# Nanobody replacements against a Mycobacteriales carrier domain

This site on a carrier domain-containing protein from Mycobacteriales posed a mixed chemical problem. Hydrophobic helix side chains lay among exposed backbone groups and residues of opposite charge, so a binder had to cover nonpolar surface without leaving buried polar groups unpaired.

Target sequence: MPHPADDTLTHAVADLVAQATDGIIDVSSTETAGTSFADAGMTSLSFLRLVDALEIRYGIEIDLEHDIGSMRTVALIVEYLRAQGLP

Starting nanobody (VHH): DVQLVESGGGLVQPGGSLRLSCAASGFTFSNWDMSWFRQAPGKEREFIGAISYSGSSTYYAVSEKGRFTISRDNSKNTLYLQMNSLRPEDTAVYYCAAGLLTSDIDREGSWLYWGQGTLVTVSS

A model of the two together, with the target as the first chain:
Amino acid sequence: MPHPADDTLTHAVADLVAQATDGIIDVSSTETAGTSFADAGMTSLSFLRLVDALEIRYGIEIDLEHDIGSMRTVALIVEYLRAQGLP
Amino acid sequence: DVQLVESGGGLVQPGGSLRLSCAASGFTFSNWDMSWFRQAPGKEREFIGAISYSGSSTYYAVSEKGRFTISRDNSKNTLYLQMNSLRPEDTAVYYCAAGLLTSDIDREGSWLYWGQGTLVTVSS
Repeated sequence: MPHPADDTLTHAVADLVAQATDGIIDVSSTETAGTSFADAGMTSLSFLRLVDALEIRYGIEIDLEHDIGSMRTVALIVEYLRAQGLP
Repeated sequence: DVQLVESGGGLVQPGGSLRLSCAASGFTFSNWDMSWFRQAPGKEREFIGAISYSGSSTYYAVSEKGRFTISRDNSKNTLYLQMNSLRPEDTAVYYCAAGLLTSDIDREGSWLYWGQGTLVTVSS
């Protein structure tokens, strides 16, 4: 597959992060997609807004009891969404 | 079912030491950041400190720095709090909690799952 086949999904997830944090966190490049949300200043409220936005945008149910480890960075979320069958 | 169960509380004299444990089940413990809080009679729950999912980072309330040490053993699904130089004002119910490290980790509402607590009494 040609690199980077997932730039569109990465940018879409990064946009949701920016929306959930009211523009405070901008991790929009492939080089910043591995930045921990905690290190970038994510609050618990913004994190829950992000989870809600992901569920709405992609029509999925995120089970935090089992999936929270996939929610720490944009890159991890992208991998998670792909495992759900999303482009 | 997520379950967090604290143990190791009891009566201890001022200046003494105590180690609390928090046994976790029902989730993948090594994926979760963990914290300790306490609640003295008539007061709100107070943040003590937190530890990252791997154990690589720890955070402490300024007031507790130097006396308390948080650690975890992911192979035993257990969180620990080592308390030294105990004072009567440390008398409280101690709670462990699970969630994510965030910029607002010192807020009770930032944590998703809670234990039922273990009582520590520091008294002569």

Residues were numbered sequentially along each chain, not by an antibody scheme. Every structure and outcome here reflected a computed view of the interface, not a laboratory measurement. Each mutant was made from and compared with the current lead, initially the starting nanobody.

Mutant 1. Tyrosine went in place of the binder's Asn31, a CDR1 residue that lay against target Gly69 and hydrogen-bonded through its backbone to target Arg72. The mutant was predicted to bind far worse. No reliable binding arrangement emerged, perhaps because the ring was too bulky for this spot.

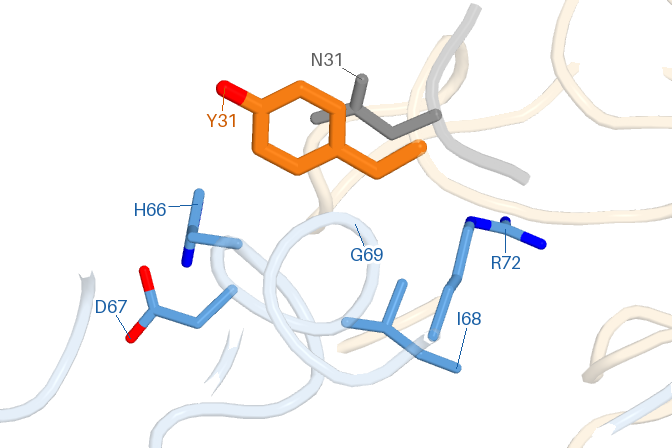
Tyrosine (orange) in place of Asn31 (gray), with target residues including Ile68, Gly69 and Arg72 in blue. Throughout, dashed lines are the polar contacts of just the one model drawn; the text goes by what most predictions agree on, which may be fewer bonds.

Mutant 2. Glycine stood in place of CDR3 Ser103, which hydrogen-bonded to the target's loop backbone at Gly41 and Met42. Expected affinity dropped sharply, and the nanobody could not be placed with confidence. Losing the hydroxyl and loosening the backbone probably undermined this pairing.

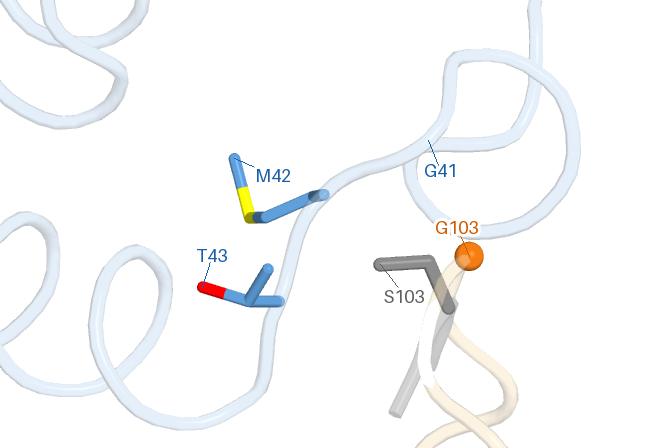
Glycine in place of Ser103, beside target Gly41, Met42 and Thr43.

Mutant 3. CDR1 received serine in place of Trp32, which covered target Leu64, Glu65 and Ile68 and hydrogen-bonded to the Glu65 backbone. The replacement was expected to reduce affinity greatly. The modelled complex became uncertain; serine was probably too small and polar to cover this patch.

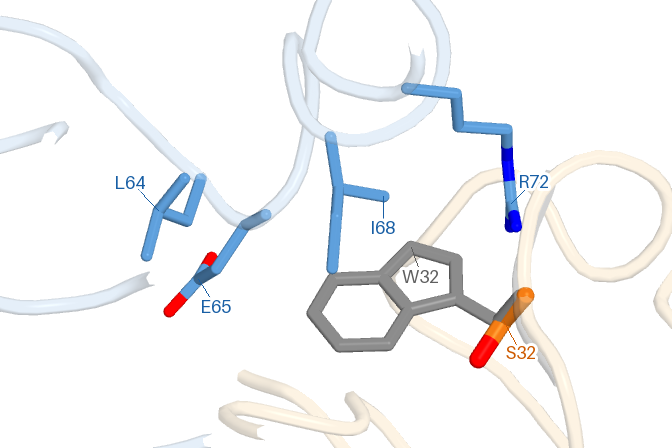
Serine in place of Trp32, laid onto the earlier design's pose, with target Leu64, Glu65, Ile68 and Arg72.

Mutant 4. Methionine in place of that same Trp32 came with leucine in place of CDR2 Tyr53, which rested on target Arg72. Predicted affinity was about unchanged, and neither was kept. Met32 still touched target Glu65 and Ile68, and Leu53 met Arg72, suggesting that other sizeable nonpolar side chains could supply this packing.

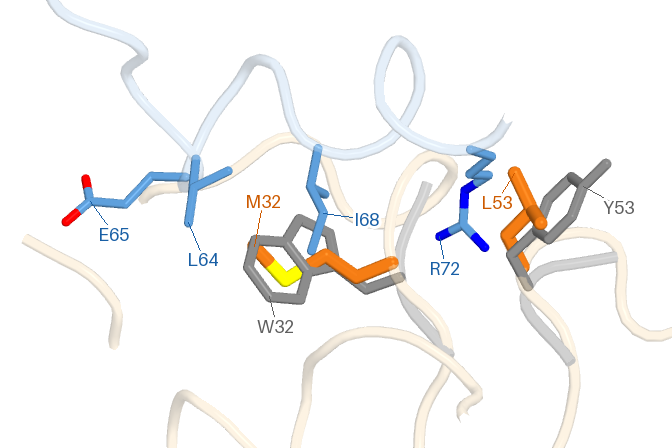
Methionine and leucine in place of Trp32 and Tyr53, with target Leu64, Glu65, Ile68 and Arg72.

Mutant 5. Leucine went in place of CDR3 Thr102, which touched target Thr43 and Ser44. This mutant was predicted to bind better and became the current lead. Leu102 kept those contacts and also reached target Phe37, Ala38, Met42 and Phe47, apparently filling a hydrophobic pocket. Elsewhere, binder Thr28 gained a backbone-to-backbone hydrogen bond with target Glu65.

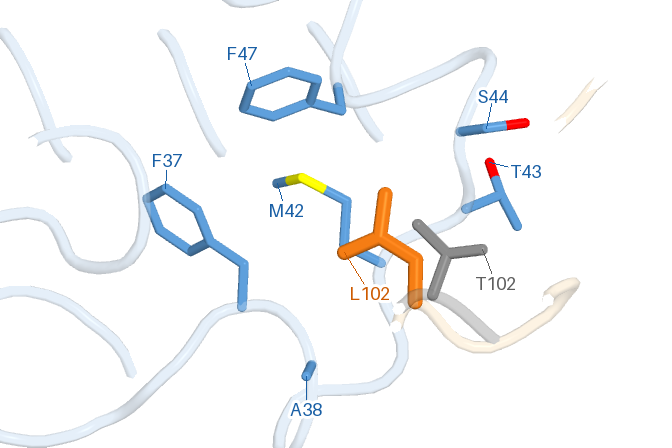
Leucine in place of Thr102, among target Phe37, Ala38, Met42, Thr43, Ser44 and Phe47.

Mutant 6. Isoleucine was tried in place of the binder's Leu102, which occupied that pocket. Predicted binding was far worse, with no dependable pose. Because the two are isomers, shape was the likely cause: isoleucine branches next to the backbone, like the earlier threonine, but has more bulk to accommodate.

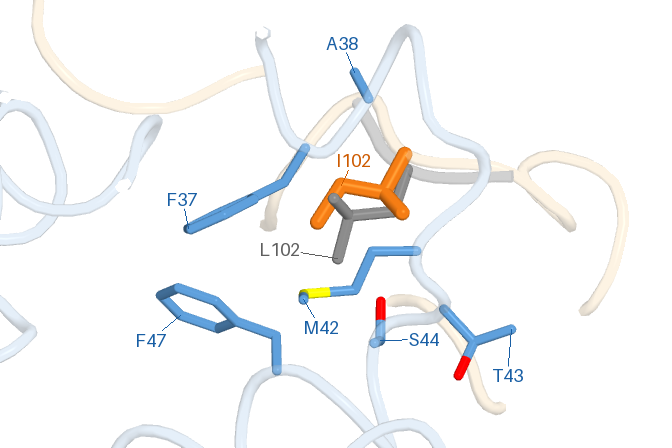
Isoleucine in place of Leu102, near target Phe37, Ala38, Met42 and Phe47.

Mutant 7. Phenylalanine stood in place of the binder's Asn31, which contacted target Gly69 and Arg72. A large loss of affinity was expected, and no convincing complex formed. Since tyrosine had behaved alike, the ring itself seemed to be the difficulty.

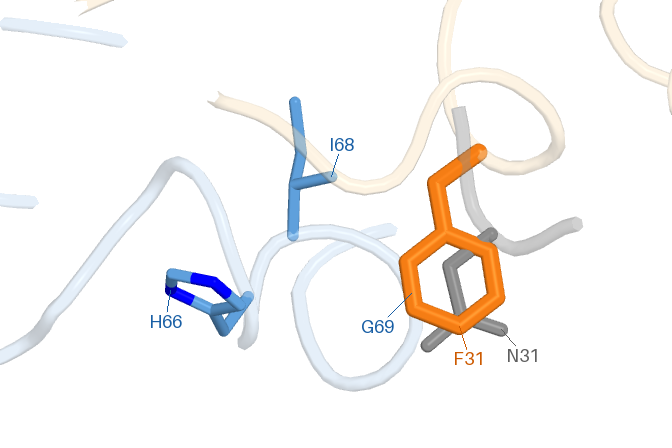
Phenylalanine in place of Asn31, beside target His66, Ile68 and Gly69.

Mutant 8. CDR3 took asparagine in place of Asp104, which lay against target Thr43 and Ser44 and hydrogen-bonded to the latter's backbone and side chain. The mutant was predicted to bind far worse, and its position was unresolved. Ser44 begins a helix, where exposed backbone NH groups probably suited a carboxylate better than a neutral amide.

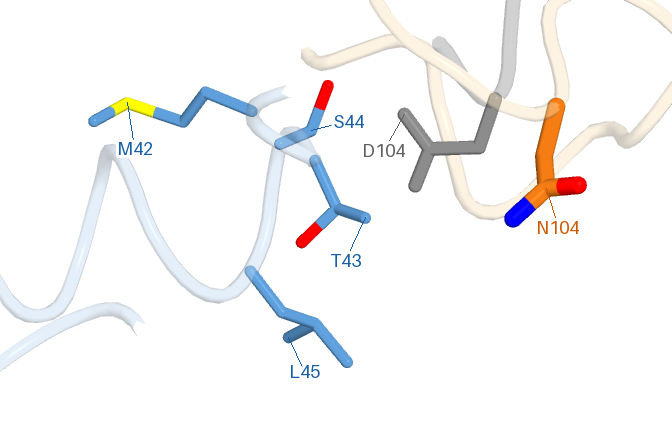
Asparagine in place of Asp104, with target Met42, Thr43, Ser44 and Leu45.

Mutant 9. Glutamine in place of CDR1 Asp33, the salt-bridge partner of target Arg72, accompanied glutamate in place of Tyr53, which leaned on the same arginine. Together they were expected to reduce affinity severely. No trustworthy pose remained. The new acid apparently could not make up for the lost contacts, although neither replacement was tested alone.

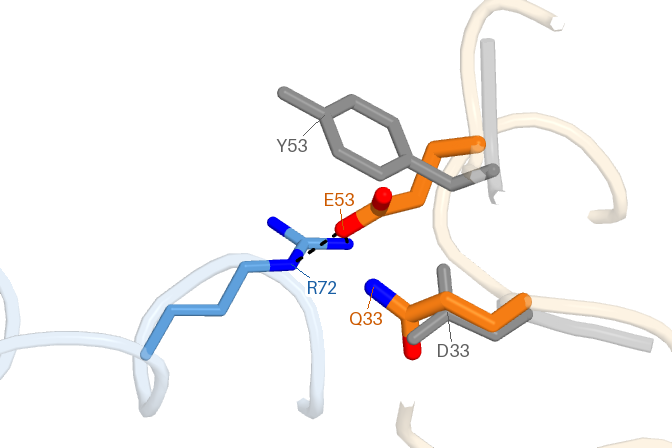
Glutamine and glutamate in place of Asp33 and Tyr53, around target Arg72.

Mutant 10. Histidine went in place of CDR3 Ser110, which only grazed target Ser44 in the current lead. The mutant was predicted to bind worse. His110 made fuller contact with Ser44, so the contacts alone did not explain the loss.

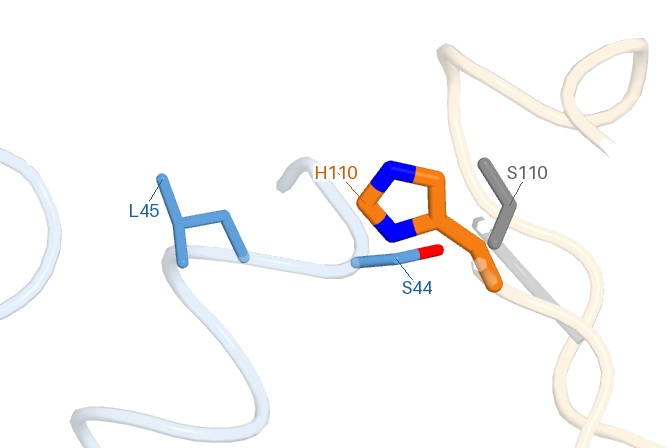
Histidine in place of Ser110, near target Ser44 and Leu45.

Mutant 11. CDR1 carried lysine in place of Phe27, which touched target Glu65, and tyrosine in place of Asn31, the neighbor of target Gly69 and Arg72. Expected affinity fell steeply, leaving no credible pose. Tyr31 alone had done likewise, so the lysine's effect could not be judged.

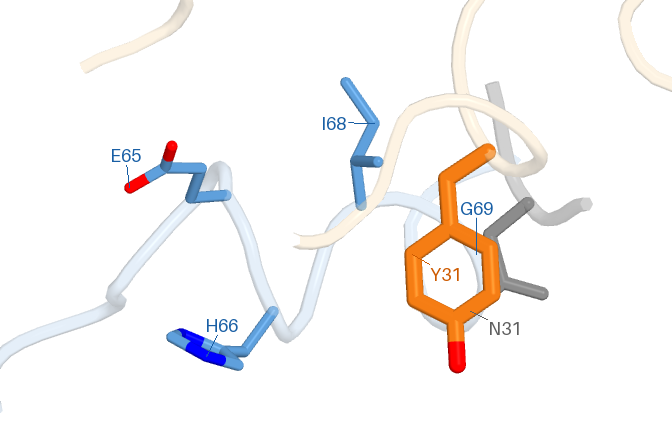
Tyrosine in place of Asn31, with target Glu65, His66, Ile68 and Gly69.

Mutant 12. Asparagine stood in place of CDR3 Tyr113, which rested against target Glu65. The replacement was expected to reduce affinity. Asn113 scarcely reached Glu65, and binder Thr28 and Trp32 lost their hydrogen bonds to its backbone, suggesting that tyrosine helped seat CDR1.

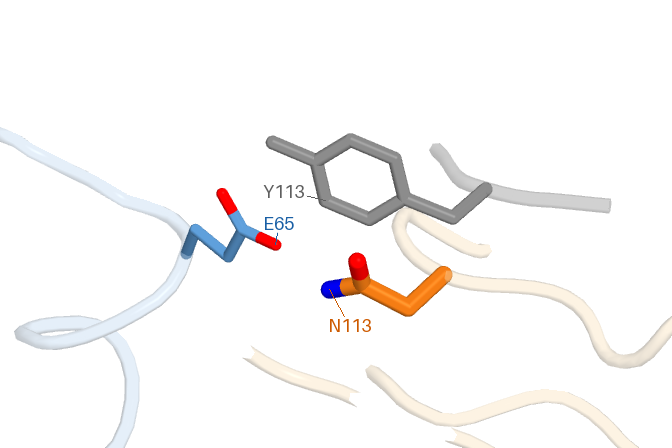
Asparagine in place of Tyr113, beside target Glu65.

Mutant 13. Serine in place of the binder's Asn31, which met target Gly69 and Arg72, was paired with phenylalanine in place of CDR3 Leu112, which touched target Leu48. The pair was expected to enhance affinity, and both entered the current lead. Ser31 gave up Gly69 but kept the backbone bond to Arg72, while Phe112 covered target Phe47 as well as Leu48. Broader hydrophobic packing may have helped, but the two contributions were not separated.

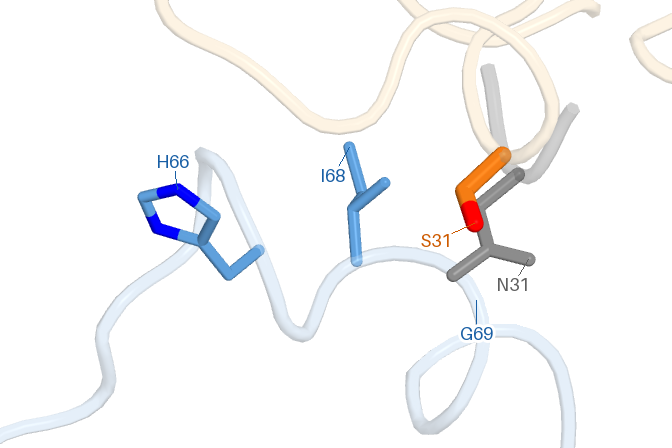
Serine in place of Asn31, near target His66, Ile68 and Gly69.

Mutant 14. The binder received threonine in place of Tyr53, which lay on target Arg72, and phenylalanine in place of CDR3 Leu101, which just brushed target Ala38. It was predicted to bind far worse and had no reliable placement. Lost packing at 53, crowding at 101, or both could have been responsible.

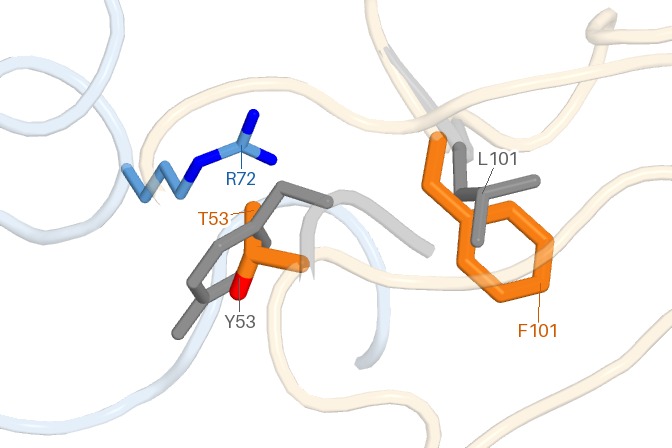
Threonine and phenylalanine in place of Tyr53 and Leu101, with target Arg72.

Mutant 15. Glycine went in place of the binder's Leu102, which sat among target Phe37, Ala38, Met42 and Phe47. Predicted affinity declined. Gly102 only skimmed Ala38 and Met42, and binder Ser103 lost its hydrogen bonds to Met42. New contacts from binder Ser110 and Phe112 to target Ser44 apparently did not offset the emptied pocket.

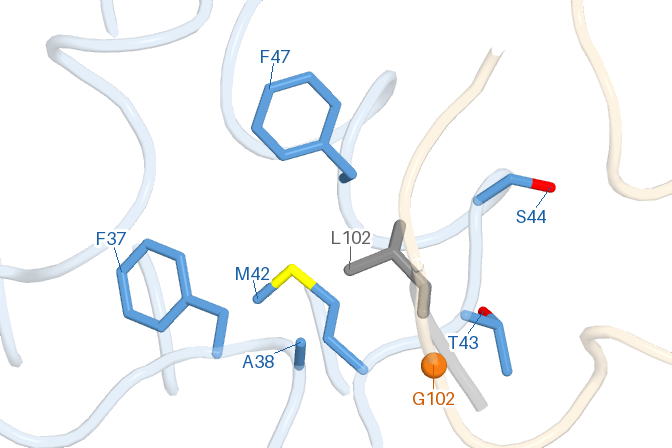
Glycine in place of Leu102, among target Phe37, Ala38, Met42 and Phe47.

Mutant 16. Glycine stood in place of the binder's Ser110, still in light contact with target Ser44. The mutant was predicted to bind better and became the current lead. Gly110 itself touched little, but binder Gly109 gained a backbone hydrogen bond to Ser44, and Phe112 settled against that serine too. A smaller, more flexible residue probably let the loop approach more closely, consistent with histidine's poorer result.

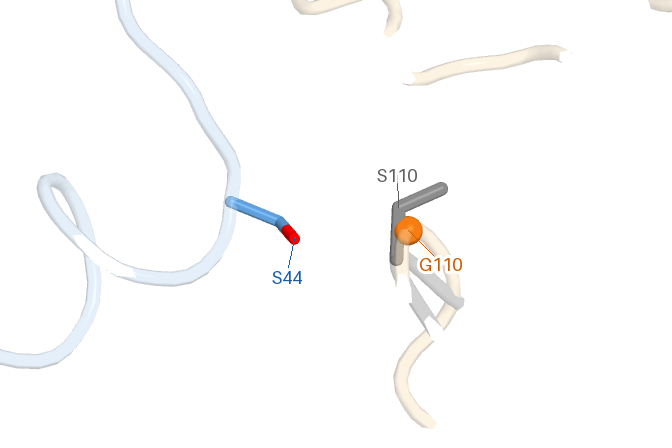
Glycine in place of Ser110, beside target Ser44.

Mutant 17. CDR1 took arginine in place of Thr28, whose backbone hydrogen-bonded to that of target Glu65. Expected affinity stayed about level, so threonine remained. Arg28 preserved the bond, lay against target His66 and hydrogen-bonded to its backbone; the cost of ordering a long side chain may have cancelled these additions.

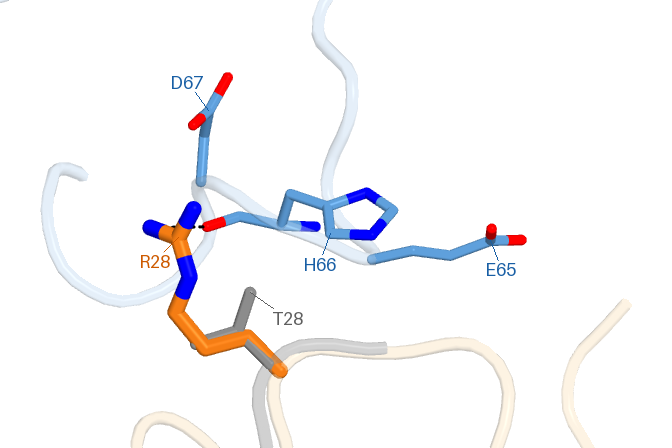
Arginine in place of Thr28, with target Glu65, His66 and Asp67.

The best design was mutant 16, carrying Ser31, Leu102, Gly110 and Phe112. It was predicted to bind far better than the starting nanobody, although confidence in its modelled interface was only moderate.

Final sequence: DVQLVESGGGLVQPGGSLRLSCAASGFTFSSWDMSWFRQAPGKEREFIGAISYSGSSTYYAVSEKGRFTISRDNSKNTLYLQMNSLRPEDTAVYYCAAGLLLSDIDREGGWFYWGQGTLVTVSS

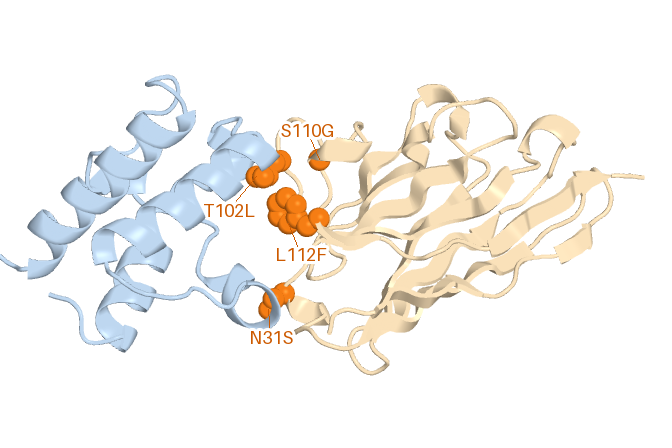
The final complex, with the target pale blue, the binder pale orange and side chains that differ from the start as orange spheres.

The predictions favored a binder whose CDR3 combined fitted hydrophobic packing with hydrogen bonds to the target's backbone. Leucine at 102 filled the pocket between target Phe37, Met42 and Phe47, while Ser103 and a charged Asp104 held the target's Gly41 to Ser44 stretch. Glycine was preferred at 110, and phenylalanine at 112, tested only alongside Ser31, covered target Phe47 and Leu48.

Across the rest of the site, they favored a compact residue at binder position 31, a large nonpolar one at 32, and Tyr113 against target Glu65. Around target Arg72, they supported keeping Asp33 and a bulky side chain at 53, though only paired replacements probed these. The replacements to avoid, by the same predictions, were aromatic rings at 31, serine at 32, isoleucine or glycine at 102, glycine at 103, histidine at 110, and asparagine at 104 or 113.